The target was a protein containing a TNase-like domain, from an Actinomycetes bacterium. The site chosen for binding combined a stretch of β-strand surface with neighbouring loops rich in charged residues, and the starting design was a largely helical minibinder of 71 residues. All structures and binding effects described here, however plausible, were computed rather than measured.

Target sequence: MIPIIVSSCLTLVSCTATRISSDAGGRILGTVTAVHDGDTLSVTIAGQEETIRLIGVDTPETVHPTKPVQCWGPEASSYTKSSFPPGTRVSLVRDVEARDRYGRFLAYVYRASDNLFLNMELVEQGWGRAYPYEPNTSLSTDFAGAEHLASTNQRGLWAHCQR

Starting binder sequence: MARRVSERERRRLFREVRRLLREIDKSASDEVIRRLFAQERKVREKGIPLSDPLYDDKFFLPEEKEELERQ

In silico complex, binder last:
């Protein structure tokens, strides 16, 4: 007789509970005012302009004052600008840490019209790399999977910059 | 000048931030968000960075646990 002490199912629930908090609500509504880089944009939230740094993704640099433009950086920036132009309505979902040391708001960003998940789309289509950074790692496994698919399918930077 | 804010005052300031974050996680109305921004300004005015580890609602401070037990 196999003991049905499957309390181990409860441990799995603990893992999913961390992610469920972002699904239960807490969508912060805003309107895009500018795109600064593939992974960085400004959004007006409740009448206050905030700089948003996308959680889980790192797009190649385009606007560093002292470094050259990195491969695929202009392409990533162009995608975010064309897809999230000023006036685009968005939903922001936070993870654990709300702001970085520069005061930027850290968020998962969804386009309100069709729920497009910008952070994940950038990784999945090869405009950026998965970027796990503690403590904001609730979706790190999903980002890693999307990066693997982008690499395997030779999308974006994986076709152009891997060498 | 760097010791302008005690640990007790720092925890007190973030107690309200943390309460507002929990409210936002349930329902992010413009009013609640404006209150969060107002509290952030108070924290900044005291010279405390908004990257402070207490800007996190994934655990409860002792005084928060006492508050919950009274309810």

In the starting model, the binder's first helix lay against target residues Gly26, Ile28 and Arg94. Its second helix crossed Ile28, Ile45, Ala46, Gln48 and Glu50 and reached Arg99, while a later binder loop ran along the target loop from Val96 to Arg101. Each variant made one change to the best design so far, termed the incumbent, and was compared with it.

The first variant changed phenylalanine 37 to valine in the second helix, where the ring had rested on the target's Ile45, Gln48 and Glu50. The predicted verdict was greatly reduced binding. The variant could not be placed reliably on the target. Valine is hydrophobic but short, and it probably could not cover the surface that the ring had spanned. The starting design remained the incumbent.

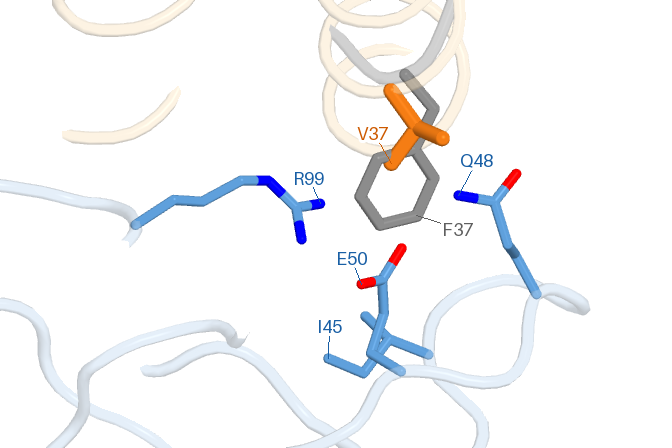
Phenylalanine 37 to valine, overlaid on the earlier pose near target Ile45, Gln48, Glu50 and Arg99, with the old side chain gray, the new one orange and target residues blue. Dashes in these pictures mark polar contacts in a single prediction; some don't hold up in repeat predictions, and the text doesn't count them.

One helical turn away, isoleucine 33 was changed to leucine. The isoleucine had sat on a nonpolar patch formed by the target's Ile28, Ile45 and Ala46. Adding this change was expected to make binding tighter. Leucine touched the same residues, so the contacts alone did not explain the gain. Its different branching may have fitted the patch better, and leucine is generally more at home in a helix. This variant became the incumbent.

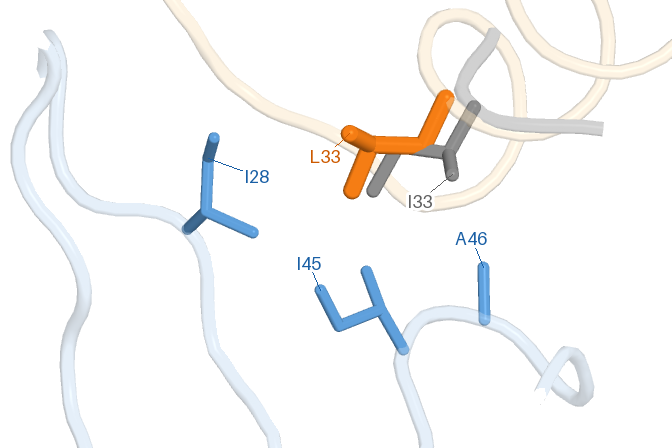
Isoleucine 33 to leucine, with target Ile28, Ile45 and Ala46.

The new leucine 33, lying on that same patch, was then changed to tyrosine. The binder bearing tyrosine was predicted to engage the target far less tightly than the incumbent did. No dependable bound arrangement emerged. A space that accepted either isoleucine or leucine was probably too confined for a rigid ring tipped with a polar hydroxyl. Leucine was retained.

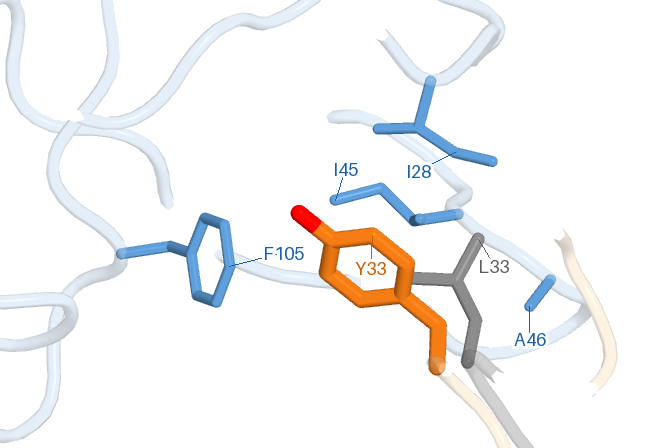
Leucine 33 to tyrosine, with target Ile28, Ile45, Ala46 and Phe105.

Also in the second helix, leucine 36 was changed to phenylalanine. The leucine had made no consistent contact with the target. Once the change was introduced, the modelled interaction strengthened. The ring reached the target's Phe105, although a contact between the binder's Tyr55 and target Arg99 disappeared. The larger side chain seemed to have closed a gap, bringing aromatic surfaces together. The design carrying Leu33 and Phe36 became the incumbent.

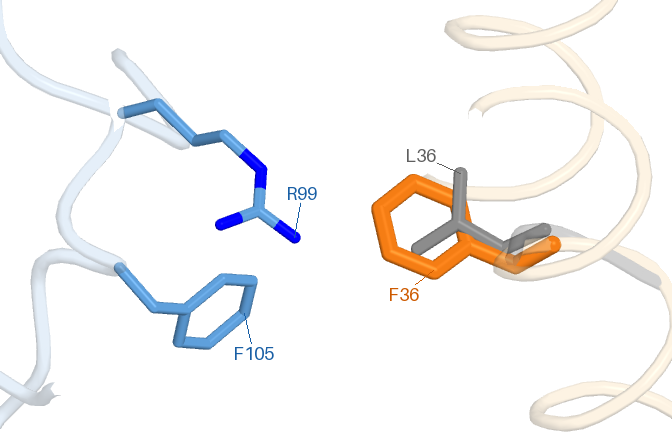
Leucine 36 to phenylalanine, with target Arg99 and Phe105.

In the first helix, isoleucine 24, which had leaned on the target's Ile28, was changed to asparagine. According to the structural model, this sharply decreased binding. Asparagine only grazed Gly26 and Ile28. The binder's Ala28 also lost its contact with Ile28, while its Asp56 came against the target's similarly charged Glu97. A polar amide was probably a poor cover for Ile28, and the change was discarded.

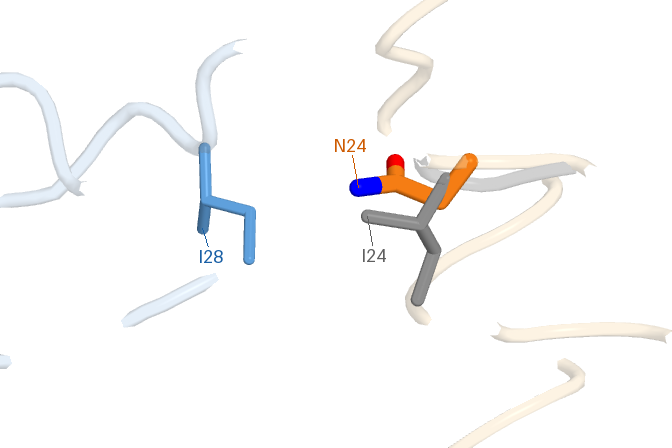
Isoleucine 24 to asparagine, with target Ile28.

The adjacent aspartate 25 was changed to glutamate. The aspartate had formed a salt bridge with the target's Arg94, and its backbone had hydrogen-bonded to that of Gly26. When introduced into the binder, glutamate was predicted to impair binding. Both interactions survived, and the binder's Asp56 again met target Glu97. The contacts gave no clear explanation, but the longer, more flexible side chain may have held the salt bridge in a less favorable geometry. Aspartate stayed.

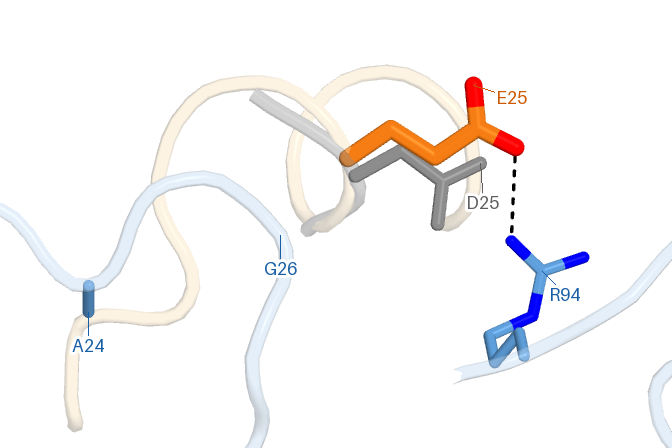
Aspartate 25 to glutamate, with target Ala24, Gly26 and Arg94.

Another variant changed phenylalanine 37 to glutamate, replacing the ring that covered target Ile45, Gln48 and Glu50. The computed verdict was much weaker binding. The model found no convincing way to seat this binder. Beyond removing a broad nonpolar surface, the change would have set a negative charge beside Glu50, a likely further penalty. It was not adopted.

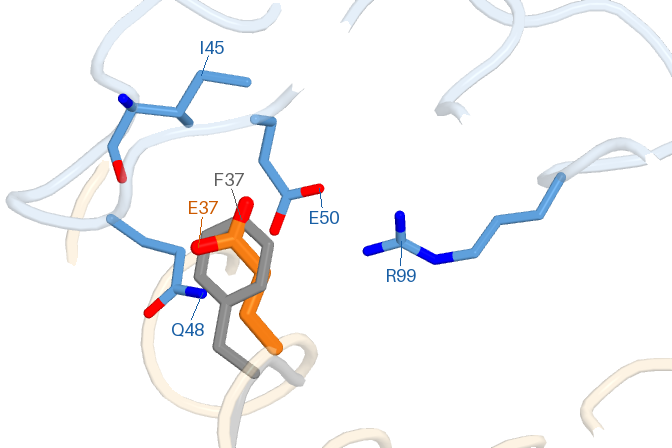
Phenylalanine 37 to glutamate, overlaid on the earlier pose, with target Ile45, Gln48, Glu50 and Arg99.

In the binder's loop, tyrosine 55 was changed to glutamate. The tyrosine had rested against the target's Ala98. Adding this change was expected to make little difference to binding. Glutamate found no lasting partner, and the binder shifted on the target. Its Ser51 left target Arg101 for Arg99 and Asp100, and its Phe59 reached target Glu134. These new contacts may have offset the lost ones, or the tyrosine may have contributed little. With no clear gain, the incumbent was kept.

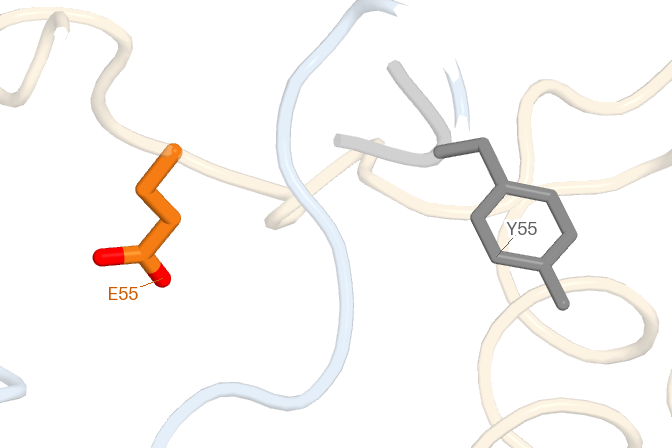
Tyrosine 55 to glutamate, with the old binder overlaid on the new pose and no target residue near enough to be drawn.

Arginine 34, a second-helix residue that only brushed the target's Ala46, was changed to glutamine. The binder bearing glutamine was predicted to engage the target about as tightly as the incumbent did. The new side chain had the same marginal contact, which suggested that the positive charge had done little at this edge of the interface. The incumbent stood.

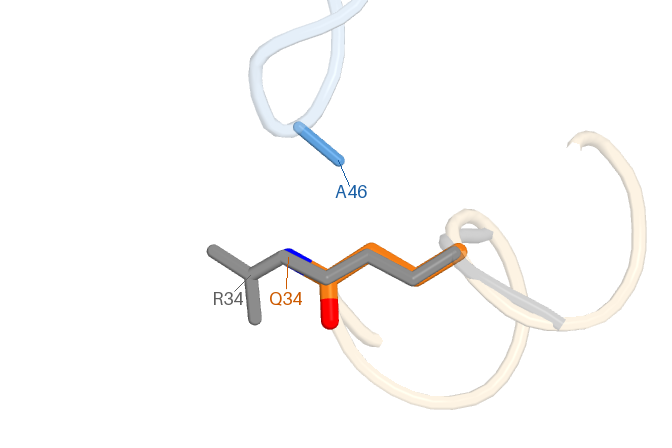
Arginine 34 to glutamine, with target Ala46.

Further along that helix, glutamate 40 was changed to lysine. The glutamate had lain against the target's Arg99 and formed a salt bridge with it, but had also sat near the negative charge of Glu50. Once lysine was introduced, the modelled interaction weakened drastically. The complex no longer had a trustworthy predicted arrangement. Any relief near Glu50 was apparently outweighed by exchanging attraction to Arg99 for repulsion. Glutamate was retained.

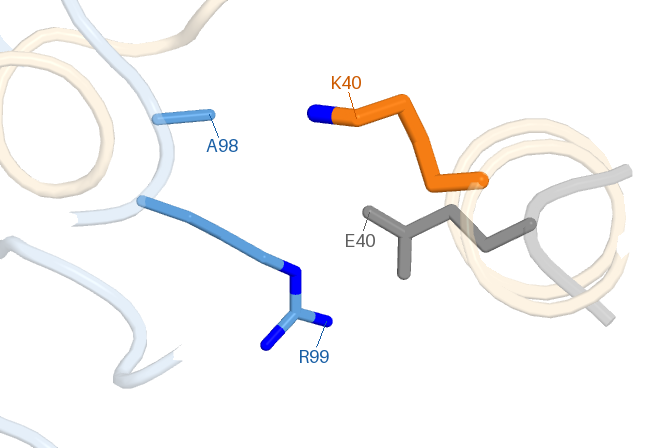
Glutamate 40 to lysine, overlaid on the earlier pose, with target Ala98 and Arg99.

Phenylalanine 37 was next changed to glutamine, again at the contact with target Ile45, Gln48 and Glu50. According to the structural model, this greatly decreased binding. The binder's position on the target became uncertain. Because glutamine is neutral, the result suggested that charge repulsion was not needed to explain the earlier glutamate outcome, and that losing the ring was enough. The change was dropped.

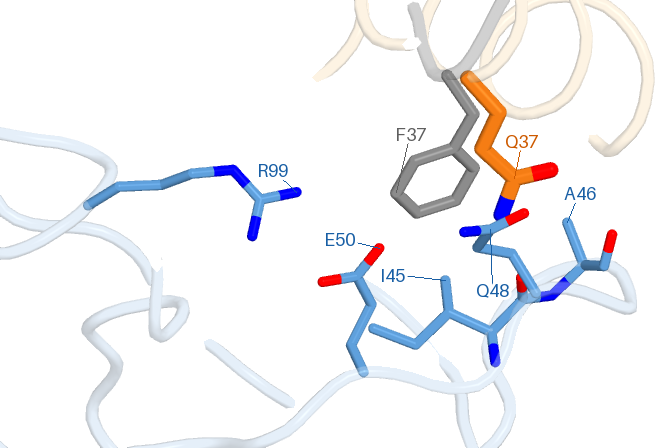
Phenylalanine 37 to glutamine, overlaid on the earlier pose, with target Ile45, Ala46, Gln48, Glu50 and Arg99.

Aspartate 25, the partner of target Gly26 and Arg94, was then changed to leucine. In this binder, leucine was predicted to impair binding severely. The backbone hydrogen bond to Gly26 remained, but the salt bridge vanished and the binder's Phe36 parted from target Phe105. The binder's Leu21 gained a backbone hydrogen bond to Arg94, and its Ala28 touched Gly26, but these evidently did not replace the charge pairing. The incumbent was unchanged.

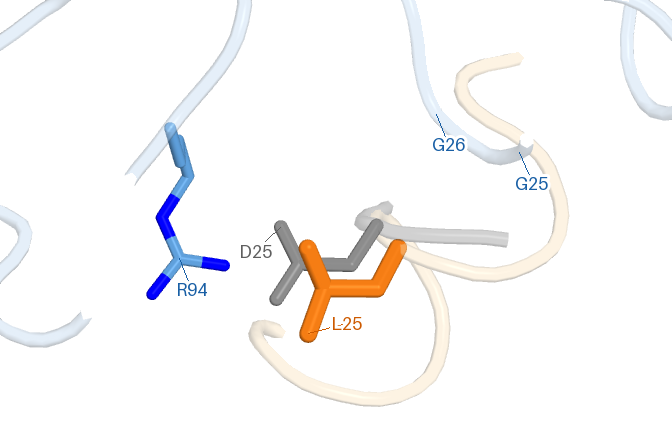
Aspartate 25 to leucine, with the old binder overlaid on the new pose, beside target Gly25, Gly26 and Arg94.

A further variant changed arginine 34 to glutamate, reversing the charge of the residue that skimmed target Ala46. The predicted verdict was essentially unchanged binding. Glutamate likewise made only glancing contact with Ala46, although the binder shifted and its Asp56 met target Glu97. Positive, neutral and negative side chains had fared alike, presumably because this position mostly faced solvent. Arginine was left in place.

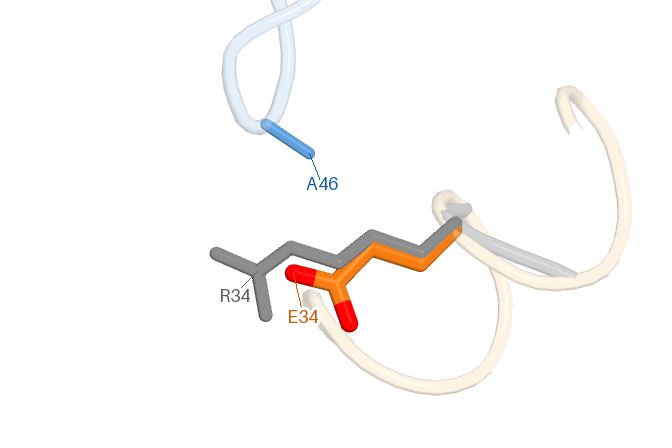
Arginine 34 to glutamate, with target Ala46.

Phenylalanine 37 was also changed to lysine, placing a positive side chain where the ring had met target Ile45, Gln48 and Glu50. Adding this change was expected to make binding far weaker. Once more, no credible complex was obtained. Lysine might in principle have paired with Glu50, but like valine, glutamate and glutamine it lacked a broad, flat, nonpolar face, which appeared to be the feature that mattered. Phenylalanine stayed.

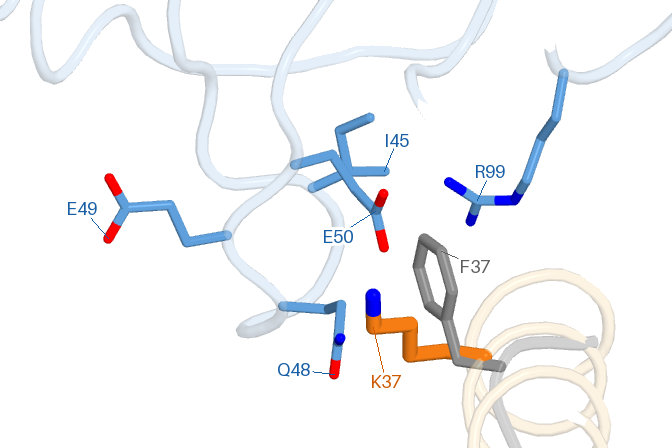
Phenylalanine 37 to lysine, overlaid on the earlier pose, with target Ile45, Gln48, Glu49, Glu50 and Arg99.

Near the start of the second helix, aspartate 30 was changed to threonine. In the incumbent, the aspartate had made only faint contact with the target's Ala46. The binder bearing threonine was predicted to hold the target about as tightly as before. Threonine was equally peripheral, so neither side chain seemed to contribute much to the interface. The change was not carried forward.

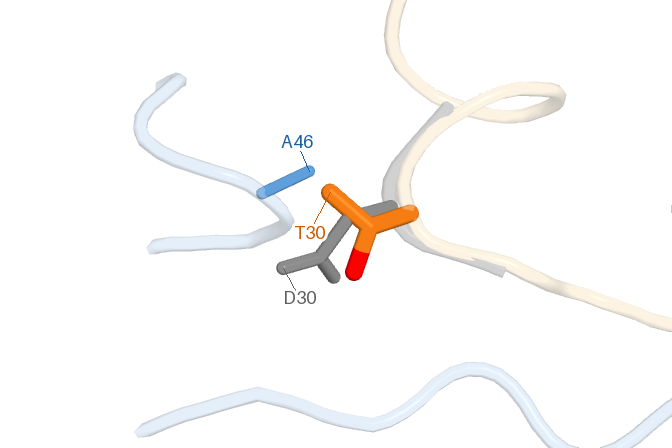
Aspartate 30 to threonine, with target Ala46.

Aspartate 25 was changed to alanine, trimming the residue that bonded to target Gly26 and Arg94. Once alanine was introduced, the modelled interaction weakened greatly. The backbone hydrogen bond persisted without the salt bridge, and the binder's Phe36 and Leu50 lost their contacts with target Phe105 and Arg99, respectively. Since small alanine and bulky leucine both cost more than glutamate, the missing charge was the likeliest cause, and the distant losses suggested that the salt bridge helped to orient the whole binder. Aspartate was kept.

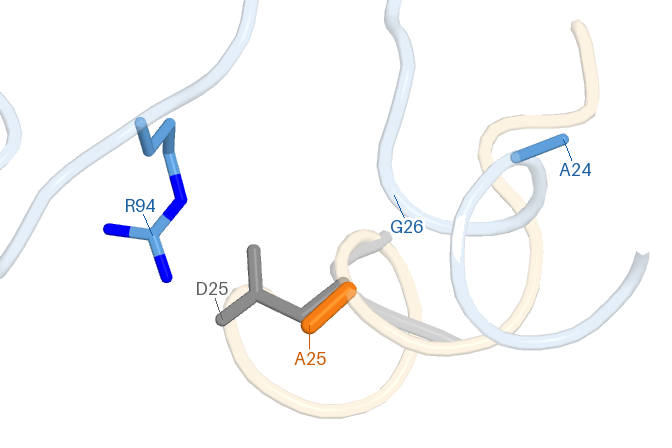
Aspartate 25 to alanine, with target Ala24, Gly26 and Arg94.

The best design overall therefore carried two changes, isoleucine 33 to leucine and leucine 36 to phenylalanine. Its interface was modelled with confidence, and its predicted binding was far better than that of the starting design.

Final binder sequence: MARRVSERERRRLFREVRRLLREIDKSASDEVLRRFFAQERKVREKGIPLSDPLYDDKFFLPEEKEELERQ

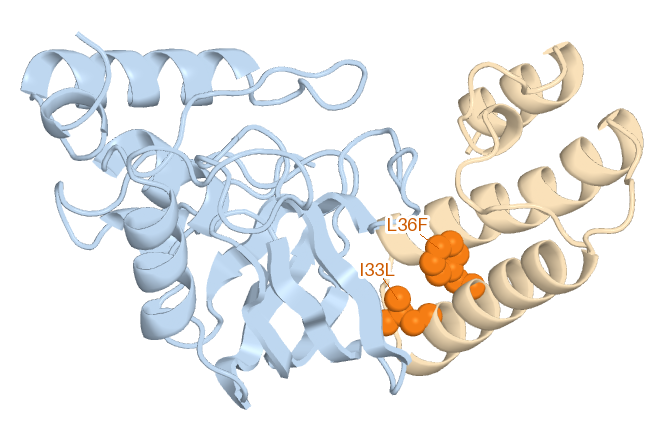
The whole final complex, with the target pale blue, the binder pale orange and the side chains that differ from the start as orange spheres.

Taken together, the predictions favored a closely fitted hydrophobic center flanked by salt bridges. The center called for a nonpolar side chain at binder position 24 against target Ile28, and a medium-sized aliphatic one at 33, preferably leucine, over Ile28, Ile45 and Ala46. It also called for phenylalanine at 36 to reach Phe105 and at 37 to cover Ile45, Gln48 and Glu50. On the flanks, the target's Arg94 was best met by aspartate at 25, with its backbone bonded to Gly26, and Arg99 by glutamate at 40. Binder positions 30, 34 and 55 tolerated the changes tried but gained nothing from them. The models argued against a polar residue at 24, a bulky ring at 33, a small, polar or charged residue at 37, lengthening or neutralizing the acid at 25, and a positive charge at 40.